Mutating a minibinder against a LytTR family transcriptional regulator

The starting design was a 63-residue minibinder that laid two helices across the strands and loops of a LytTR family transcriptional regulator. All structures and binding changes described here were computed, and none was measured.

Target sequence: MQTFFFVKEQGRYVRVDFASILFIEARSNYVQIVTGSRVFMCLVSMRQIEKLLPADSFCRVHRSYIVGISSIQSFDKERIYLDDRMIPIGDRYRSALHRSVTMVRCKNGDSVLMGEEDESFVLMDDED

Starting binder: MSEEDRQFLIRLLNLLQDIIDDGLKKQAKKLRKDINKEMIKRGVSGKVILEEKDGRLEIKIVN

Computed backbone of the complex, before any changes:
């Protein structure tokens, strides 16, 4: 399984490692692939490029954004924070983001509202 | 114009040239419009036009 793809730039295909990709941003007719060192531009749709990326490493979080899960420093209900960039979370994409990341759950009852039994949650190692 | 804006526009112009070299005229015309919108948004003077010469598109920047 490949861990990279090639993007055409100035008549030549340039290697882009998936691990280097921080996020991908859609513009009207092209996408920007933003890595830690440089930016690539290519004429593809978000749907097409989403299919080329490993699903366990990337998440579509907005109609215009795909983020590398490893690049996420923090997020709240509306935004994802990378080191020096903020990316909005689209309402229709929030559930997919939550399924794609591991969240340490709060011990209060409000954090366990699903049909799970709360026995594994309650006070197993909550000694001072 | 900031260096960040210059590098952004250079990358777009390089993409436009690659598209032209691949013979993708319709896509080149669409991308030209996007480049001009970005130039306006960033306050960069001038605009990009495409001239057809001998069946080939050429990129020109005009003020």
């Amino acid at each position: 399984m490949q861990t990279f793809f090639f993007v055409k730039e100035q008549g030549r295909y340039v290697r882009v490692d998936f691990a280097s990709i921080l996020f991908i941003e859609a513009r009207s007719n092209y996408v920007q692939i933003v890595t830690g060192s440089r930016v690539f531009m290519c004429l593809v749709s978000m749907r097409q490029i989403e299919k080329l990326l490993p699903a366990d490493s990337f998440c579509r979080v907005h109609r215009s954004y795909i983020v590398g899960i490893s690049s996420i420093q923090s997020f709240d209900k509306e935004r994802i924070y990378l080191d020096d960039r903020m990316i909005p979370i689209g309402d229709r994409y929030r559930s997919a983001l939550h399924r794609s990341v591991t969240m340490v759950r709060c011990k209060n009852g409000d954090s366990v509202l699903m049909g799970e039994e709360d026995e594994s949650f309650v006070l197993m190692d909550d000694e001072d | 114009m900031s260096e960040e804006d210059r590098q952004f526009l250079i990358r777009l112009l390089n993409l436009l040239q690659d598209i032209i070299d691949d013979g993708l005229k319709k896509q080149a015309k669409k991308l030209r419009k996007d480049i001009n919108k970005e130039m306006i948004k960033r306050g960069v003077s001038g605009k990009v036009i495409l001239e057809e010469k001998d069946g080939r598109l050429e990129i020109k920047i005009v003020n």

On the binder's first helix, F8, R11, L12 and L15 gathered around target M41, with both leucines also reaching target Y30. Further along, binder D18 hydrogen-bonded to the backbone of target Q10 and G11, binder I19 rested against target L43, and binder D22 formed a salt bridge with target K8. From the second helix, L31 touched target Y30, D34 hydrogen-bonded to target N29, and E38 paired with target R27.

1. Mutating L to I at position 31 was expected to improve binding greatly over the starting design. In the second helix, leucine had touched only target Y30. Isoleucine reached target N29 as well, and binder D34 gained contact with Y30. Branching closer to the backbone probably fitted this spot better while keeping it nonpolar. This variant became the running best.

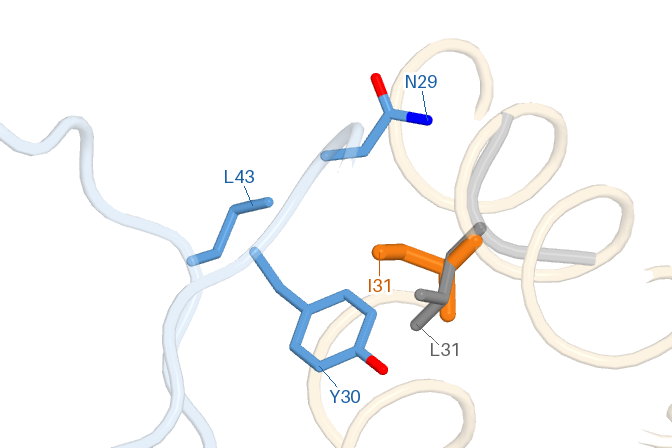
L to I at position 31, with the old side chain in gray, the new one in orange, and target N29, Y30 and L43 in blue. Throughout, dashed lines are the polar contacts of just the one model drawn; the text counts only contacts that most of the models share.

2. In the prediction, R to V at position 11 likely made the binder tighter than the running best. Arginine, on the first helix, had lain against target V39 and M41 without forming a salt bridge; valine met F40 and M41. A compact nonpolar group may have suited this hydrophobic stretch better than a long charged one. V11 joined I31 in the running best.

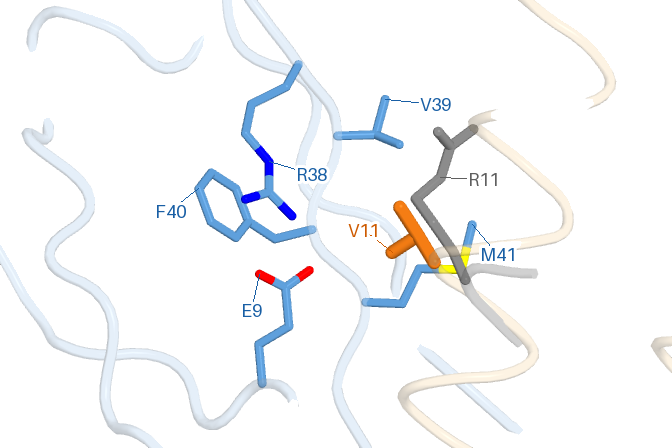
R to V at position 11, near target V39, F40 and M41.

3. As modelled, D to E at position 34 may have rendered the binder less potent at binding than the running best. Glutamate kept a hydrogen bond to target N29 and contact with Y30, but lost aspartate's bond to the N29 backbone. Since the charge was unchanged, the extra methylene probably carried the carboxylate out of register with the loop. D34 was retained.

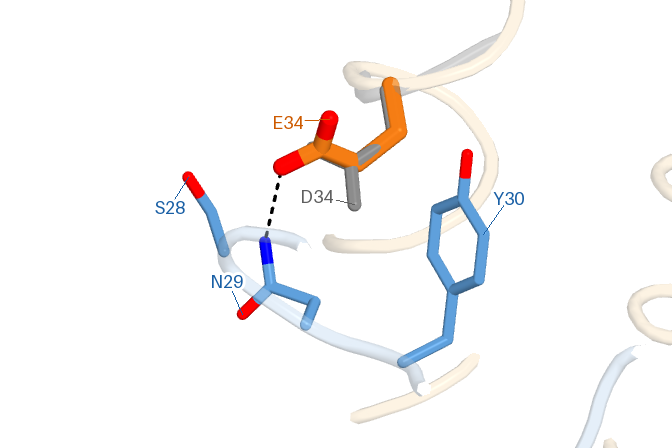
D to E at position 34, with target S28, N29 and Y30.

4. Compared with the running best, D to S at position 18 was predicted to reduce affinity sharply. Aspartate had sat against target E9 and Q10 and hydrogen-bonded to the backbone of Q10 and G11, whereas serine only grazed target K8. Binder L15 also lost target C42, although binder I31 gained target L43. The short, neutral hydroxyl apparently could not replace a carboxylate as a partner for backbone amides. D18 stayed.

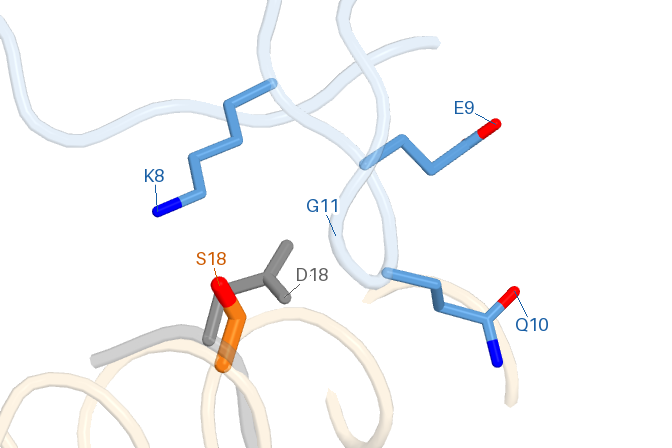
D to S at position 18, beside target K8, E9, Q10 and G11.

5. When it came to R to Q at position 32, computed binding stayed about where it was for the running best. Neither side chain made lasting contact with the target from this second-helix site, which probably explained why removing the positive charge mattered so little. The mutation was not carried forward.

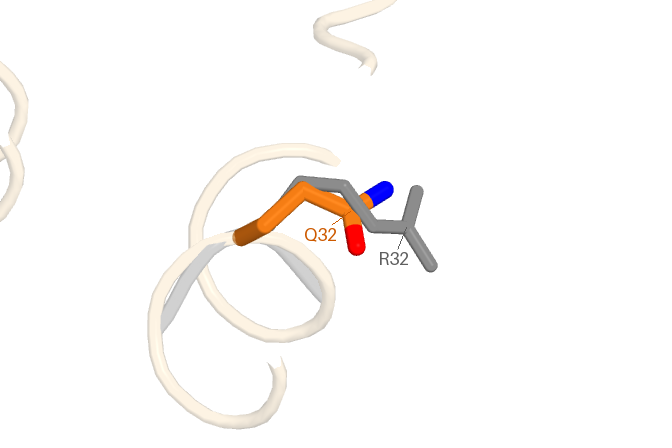
R to Q at position 32, with no target residue near enough to be drawn.

6. Changing E to D at position 4 was expected to leave binding essentially as it was. This residue, early in the first helix, had no stable partner on the target in either form. Shortening it while preserving its charge seemed to leave the interface undisturbed, and the running best kept E4.

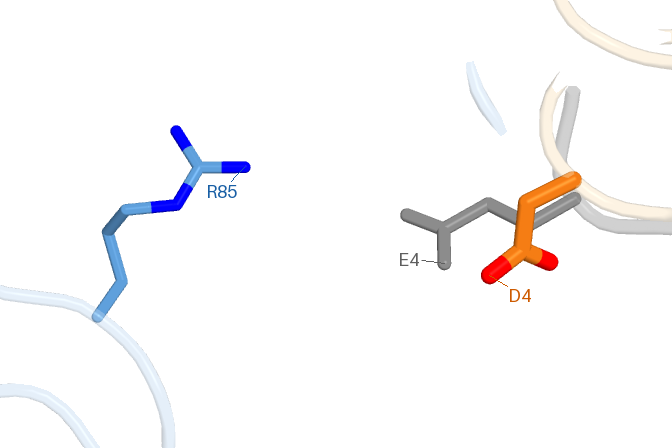
E to D at position 4, shown with target R85.

7. By the computation, D to A at position 34 likely made the binder far looser than the running best. Alanine gave up the hydrogen bonds to target N29 and its backbone and only skimmed N29 and Y30. Binder K30 lost its contact with N29 too. A methyl group cannot accept hydrogen bonds, so the result suggested that polar contacts helped secure the second helix here. The variant was dropped.

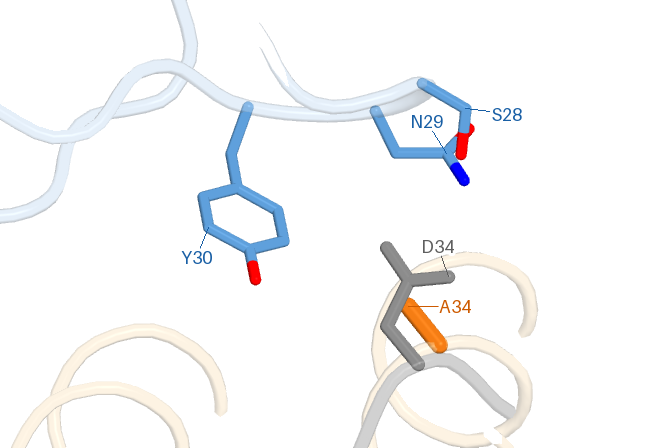
D to A at position 34, next to target S28, N29 and Y30.

8. In the model, K to E at position 37 may have left the binder about as potent at binding as the running best. Neither lysine nor glutamate engaged the target consistently. Although it neighboured binder E38, this site seemed to lie far enough outside the interface to tolerate a charge reversal. K37 remained.

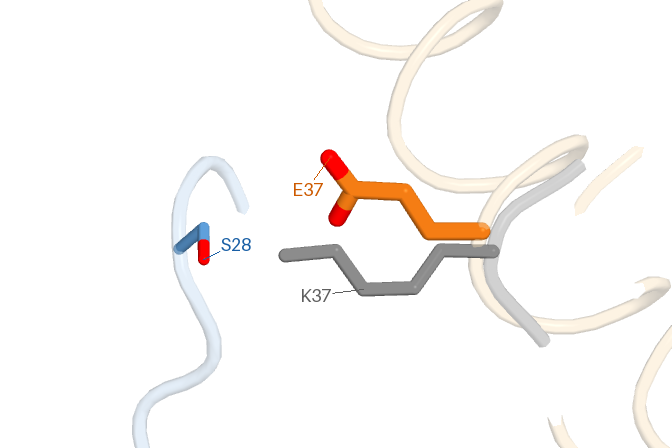
K to E at position 37, shown with target S28.

9. Relative to the running best, E to D at position 38 was predicted to reduce affinity. Both acids formed a salt bridge with target R27, so the contacts alone did not explain the decline. Glutamate's longer reach may have allowed a more comfortable pairing geometry. The running best kept E38.

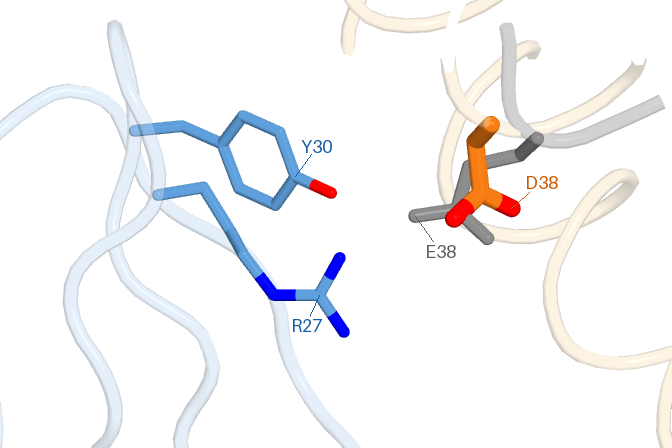
E to D at position 38, with target R27 and Y30.

10. As for L to Q at position 15, predicted binding got much worse. Leucine had nestled among target Y30, M41 and C42, and with glutamine the binder could not be placed reliably on the target. A polar amide would probably have been costly to bury in this largely hydrophobic patch. The mutation was discarded.

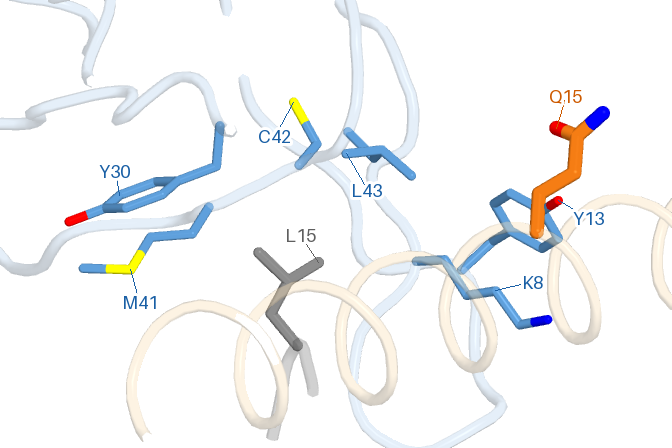
L to Q at position 15, with the variant laid onto the earlier design's pose near target Y30, M41, C42 and L43.

11. Mutating V to Y at position 11 was expected to weaken binding substantially. Tyrosine kept valine's contacts with target F40 and M41 and added hydrogen bonds to target E9 and the M41 backbone, while binder I31 gained target L43. However, binder L15 lost target M41 and C42, and binder F8 lost target R27. The bulky ring probably disturbed the seating of the first helix, at a cost the new bonds could not repay. V11 stayed.

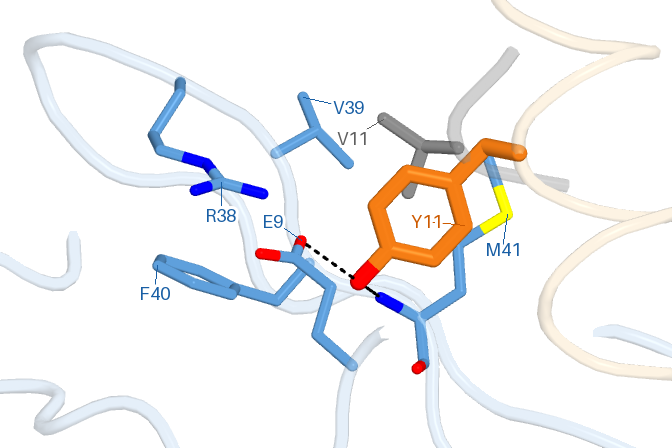
V to Y at position 11, near target E9, F40 and M41.

12. According to the prediction, E to Y at position 38 likely made the binder looser than the running best. The salt bridge with target R27 disappeared, and tyrosine found no lasting contact in its place. Binder R42 no longer sat near the similarly charged R27, but that relief apparently did not make up for losing the ion pair. The variant was set aside.

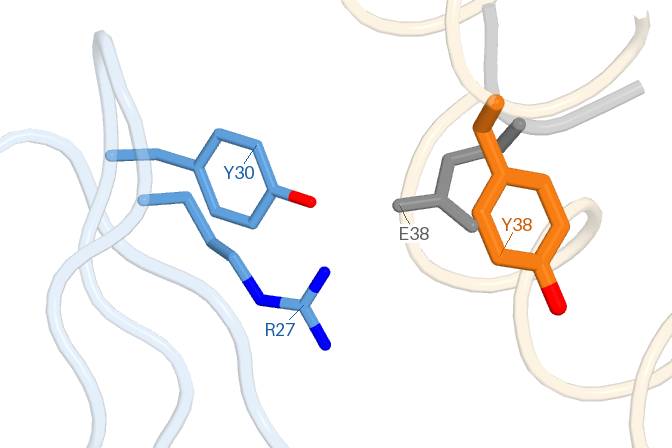
E to Y at position 38, alongside target R27 and Y30.

13. As computed, F to P at position 8 may have rendered the binder less potent at binding than the running best. Phenylalanine had leaned on target R27 and M41, while proline scarcely reached M41. The like-charge contact between binder R42 and target R27 also went away. Loss of the broad aromatic surface was a plausible cause, as was proline's tendency to disrupt a helix. F8 was retained.

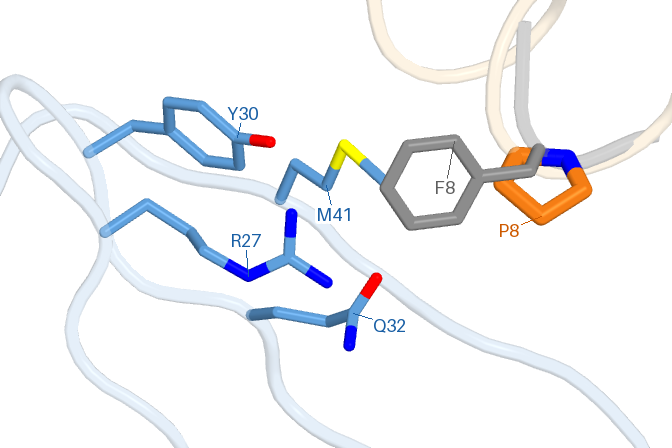
F to P at position 8, with target R27, Y30, Q32 and M41.

14. Against the running best, D to L at position 18 was predicted to lower affinity greatly. Aspartate had hydrogen-bonded to the backbone of target Q10 and G11; the leucine variant had no dependable binding arrangement. Leucine resembles aspartate in shape but has no polar side-chain atoms, which suggested that this loop needed a hydrogen-bond acceptor more than a space filler. D18 again stayed.

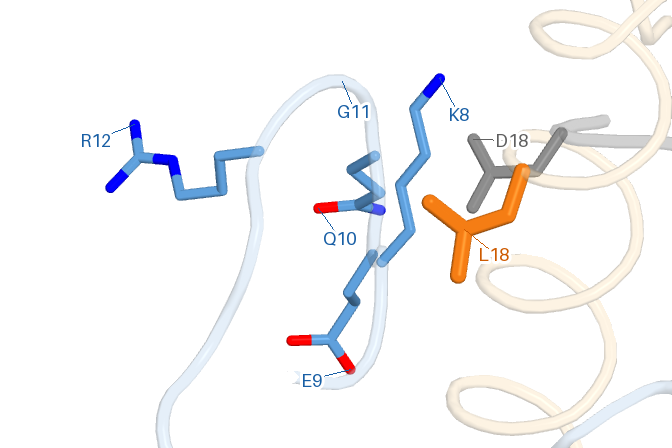
D to L at position 18, beside target E9, Q10 and G11.

15. When it came to L to F at position 15, modelled binding got better. Phenylalanine kept leucine's contacts with target Y30, M41 and C42 and extended to L43, probably filling the hydrophobic patch more completely. New hydrogen bonds linked binder N14 and D18 to target Q10, and binder Q27 to target N29. In exchange, binder F8 lost target R27, D18 lost its bond to the target G11 backbone, and binder I31 lost N29. F15 joined V11 and I31 in the running best.

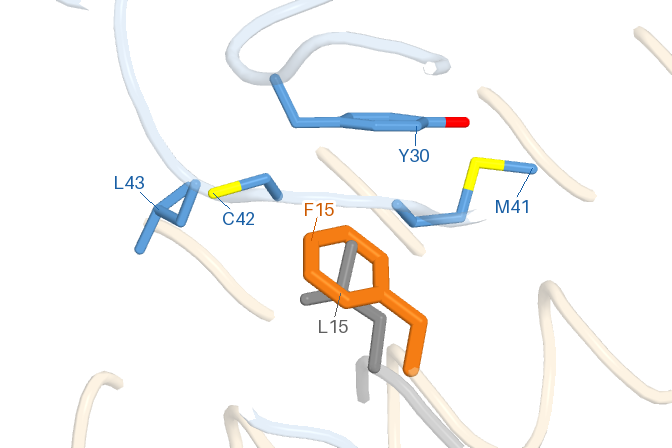
L to F at position 15, among target Y30, M41, C42 and L43.

16. Changing F to V at position 15 was expected to weaken binding severely relative to the new running best. The ring had spanned target Y30, M41, C42 and L43, but with valine the binder's placement became uncertain. Being nonpolar was apparently not enough, and valine was probably too short to cover the patch. F15 was kept.

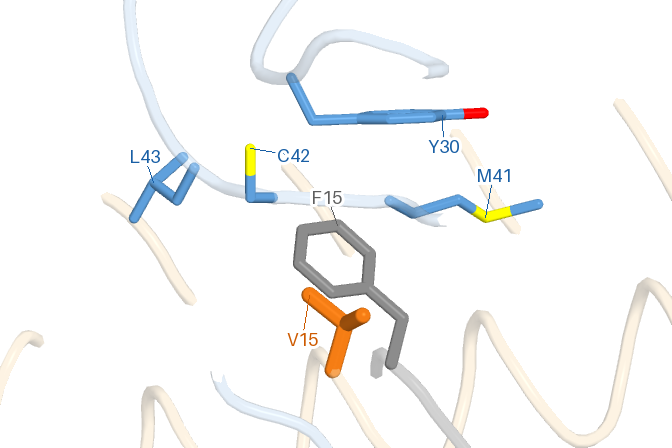
F to V at position 15, with target Y30, M41, C42 and L43.

17. In the model, I to L at position 19 likely made the binder much looser than the running best. Both isomers touched target L43, so the local contact did not explain the drop. Elsewhere, the hydrogen bonds from binder N14 and D18 to target Q10 and from binder Q27 to target N29 were lost, while binder D34 gained one to N29. The altered branching may have shifted how both helices sat. I19 remained.

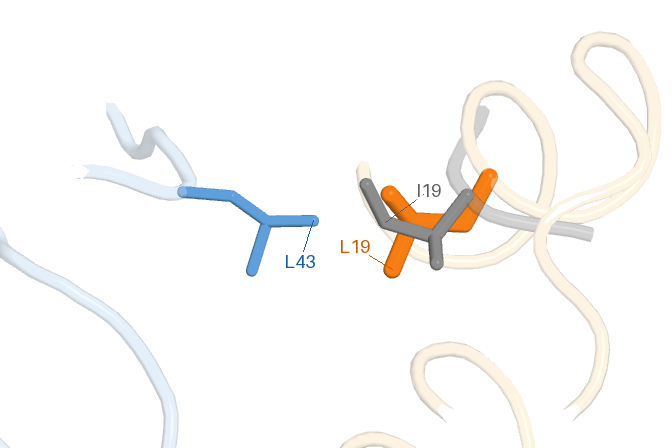
I to L at position 19, next to target L43.

18. As predicted by the model, F to W at position 15 may have rendered the binder far less potent at binding than the running best. Phenylalanine had fitted against target Y30, M41, C42 and L43, whereas tryptophan gave no trustworthy bound structure from which to read contacts. Its fused rings were probably too large for the space. The mutation was not adopted.

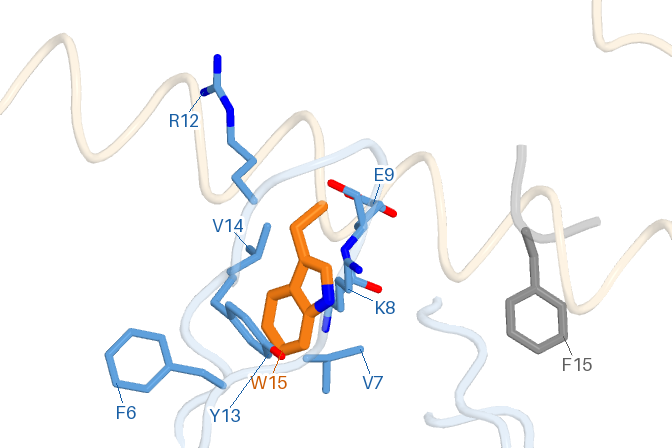
F to W at position 15, with the variant laid onto the earlier design's pose and target residues including K8, E9 and Y13 drawn.

The best design overall was variant 15, which carried L to I at position 31, R to V at position 11 and L to F at position 15. It was predicted to bind far better than the starting design, and its interface was modelled with confidence.

Final binder: MSEEDRQFLIVLLNFLQDIIDDGLKKQAKKIRKDINKEMIKRGVSGKVILEEKDGRLEIKIVN

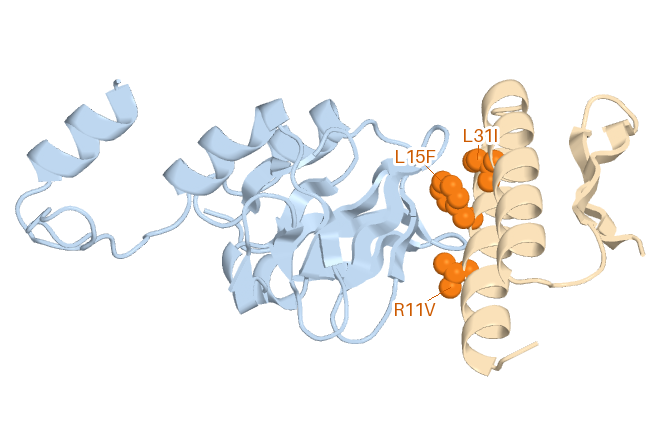
The whole final complex, with the target in pale blue, the binder in pale orange, and side chains that differ from the start as orange spheres.

Taken together, the predictions favored closely fitted nonpolar side chains over target Y30, M41, C42 and L43. At binder position 15, phenylalanine did best and leucine was workable, while valine, tryptophan and glutamine all fared very poorly. Around it, the preferred residues were a compact valine at 11, isoleucine over leucine at 19 and 31, and phenylalanine over proline at 8. Binder L12 also belonged to this core but was never varied.

Around that core, the predictions favored acids of particular lengths. Binder D18 held the target loop at Q10, and binder E38 paired with target R27. Binder D34 outperformed glutamate and alanine while it was bonded to target N29, although in the final complex it instead paired with R27 and hydrogen-bonded to target Y30. The salt bridge from binder D22 to target K8 persisted, but its contribution went untested.

The changes to avoid, by these predictions, were removing the acids at binder positions 18, 34 and 38, altering their length at 34 or 38, and placing a bulky ring at 11, even one that added hydrogen bonds. The mutations at 4, 32 and 37, which had no lasting partner on the target, offered no predicted gain.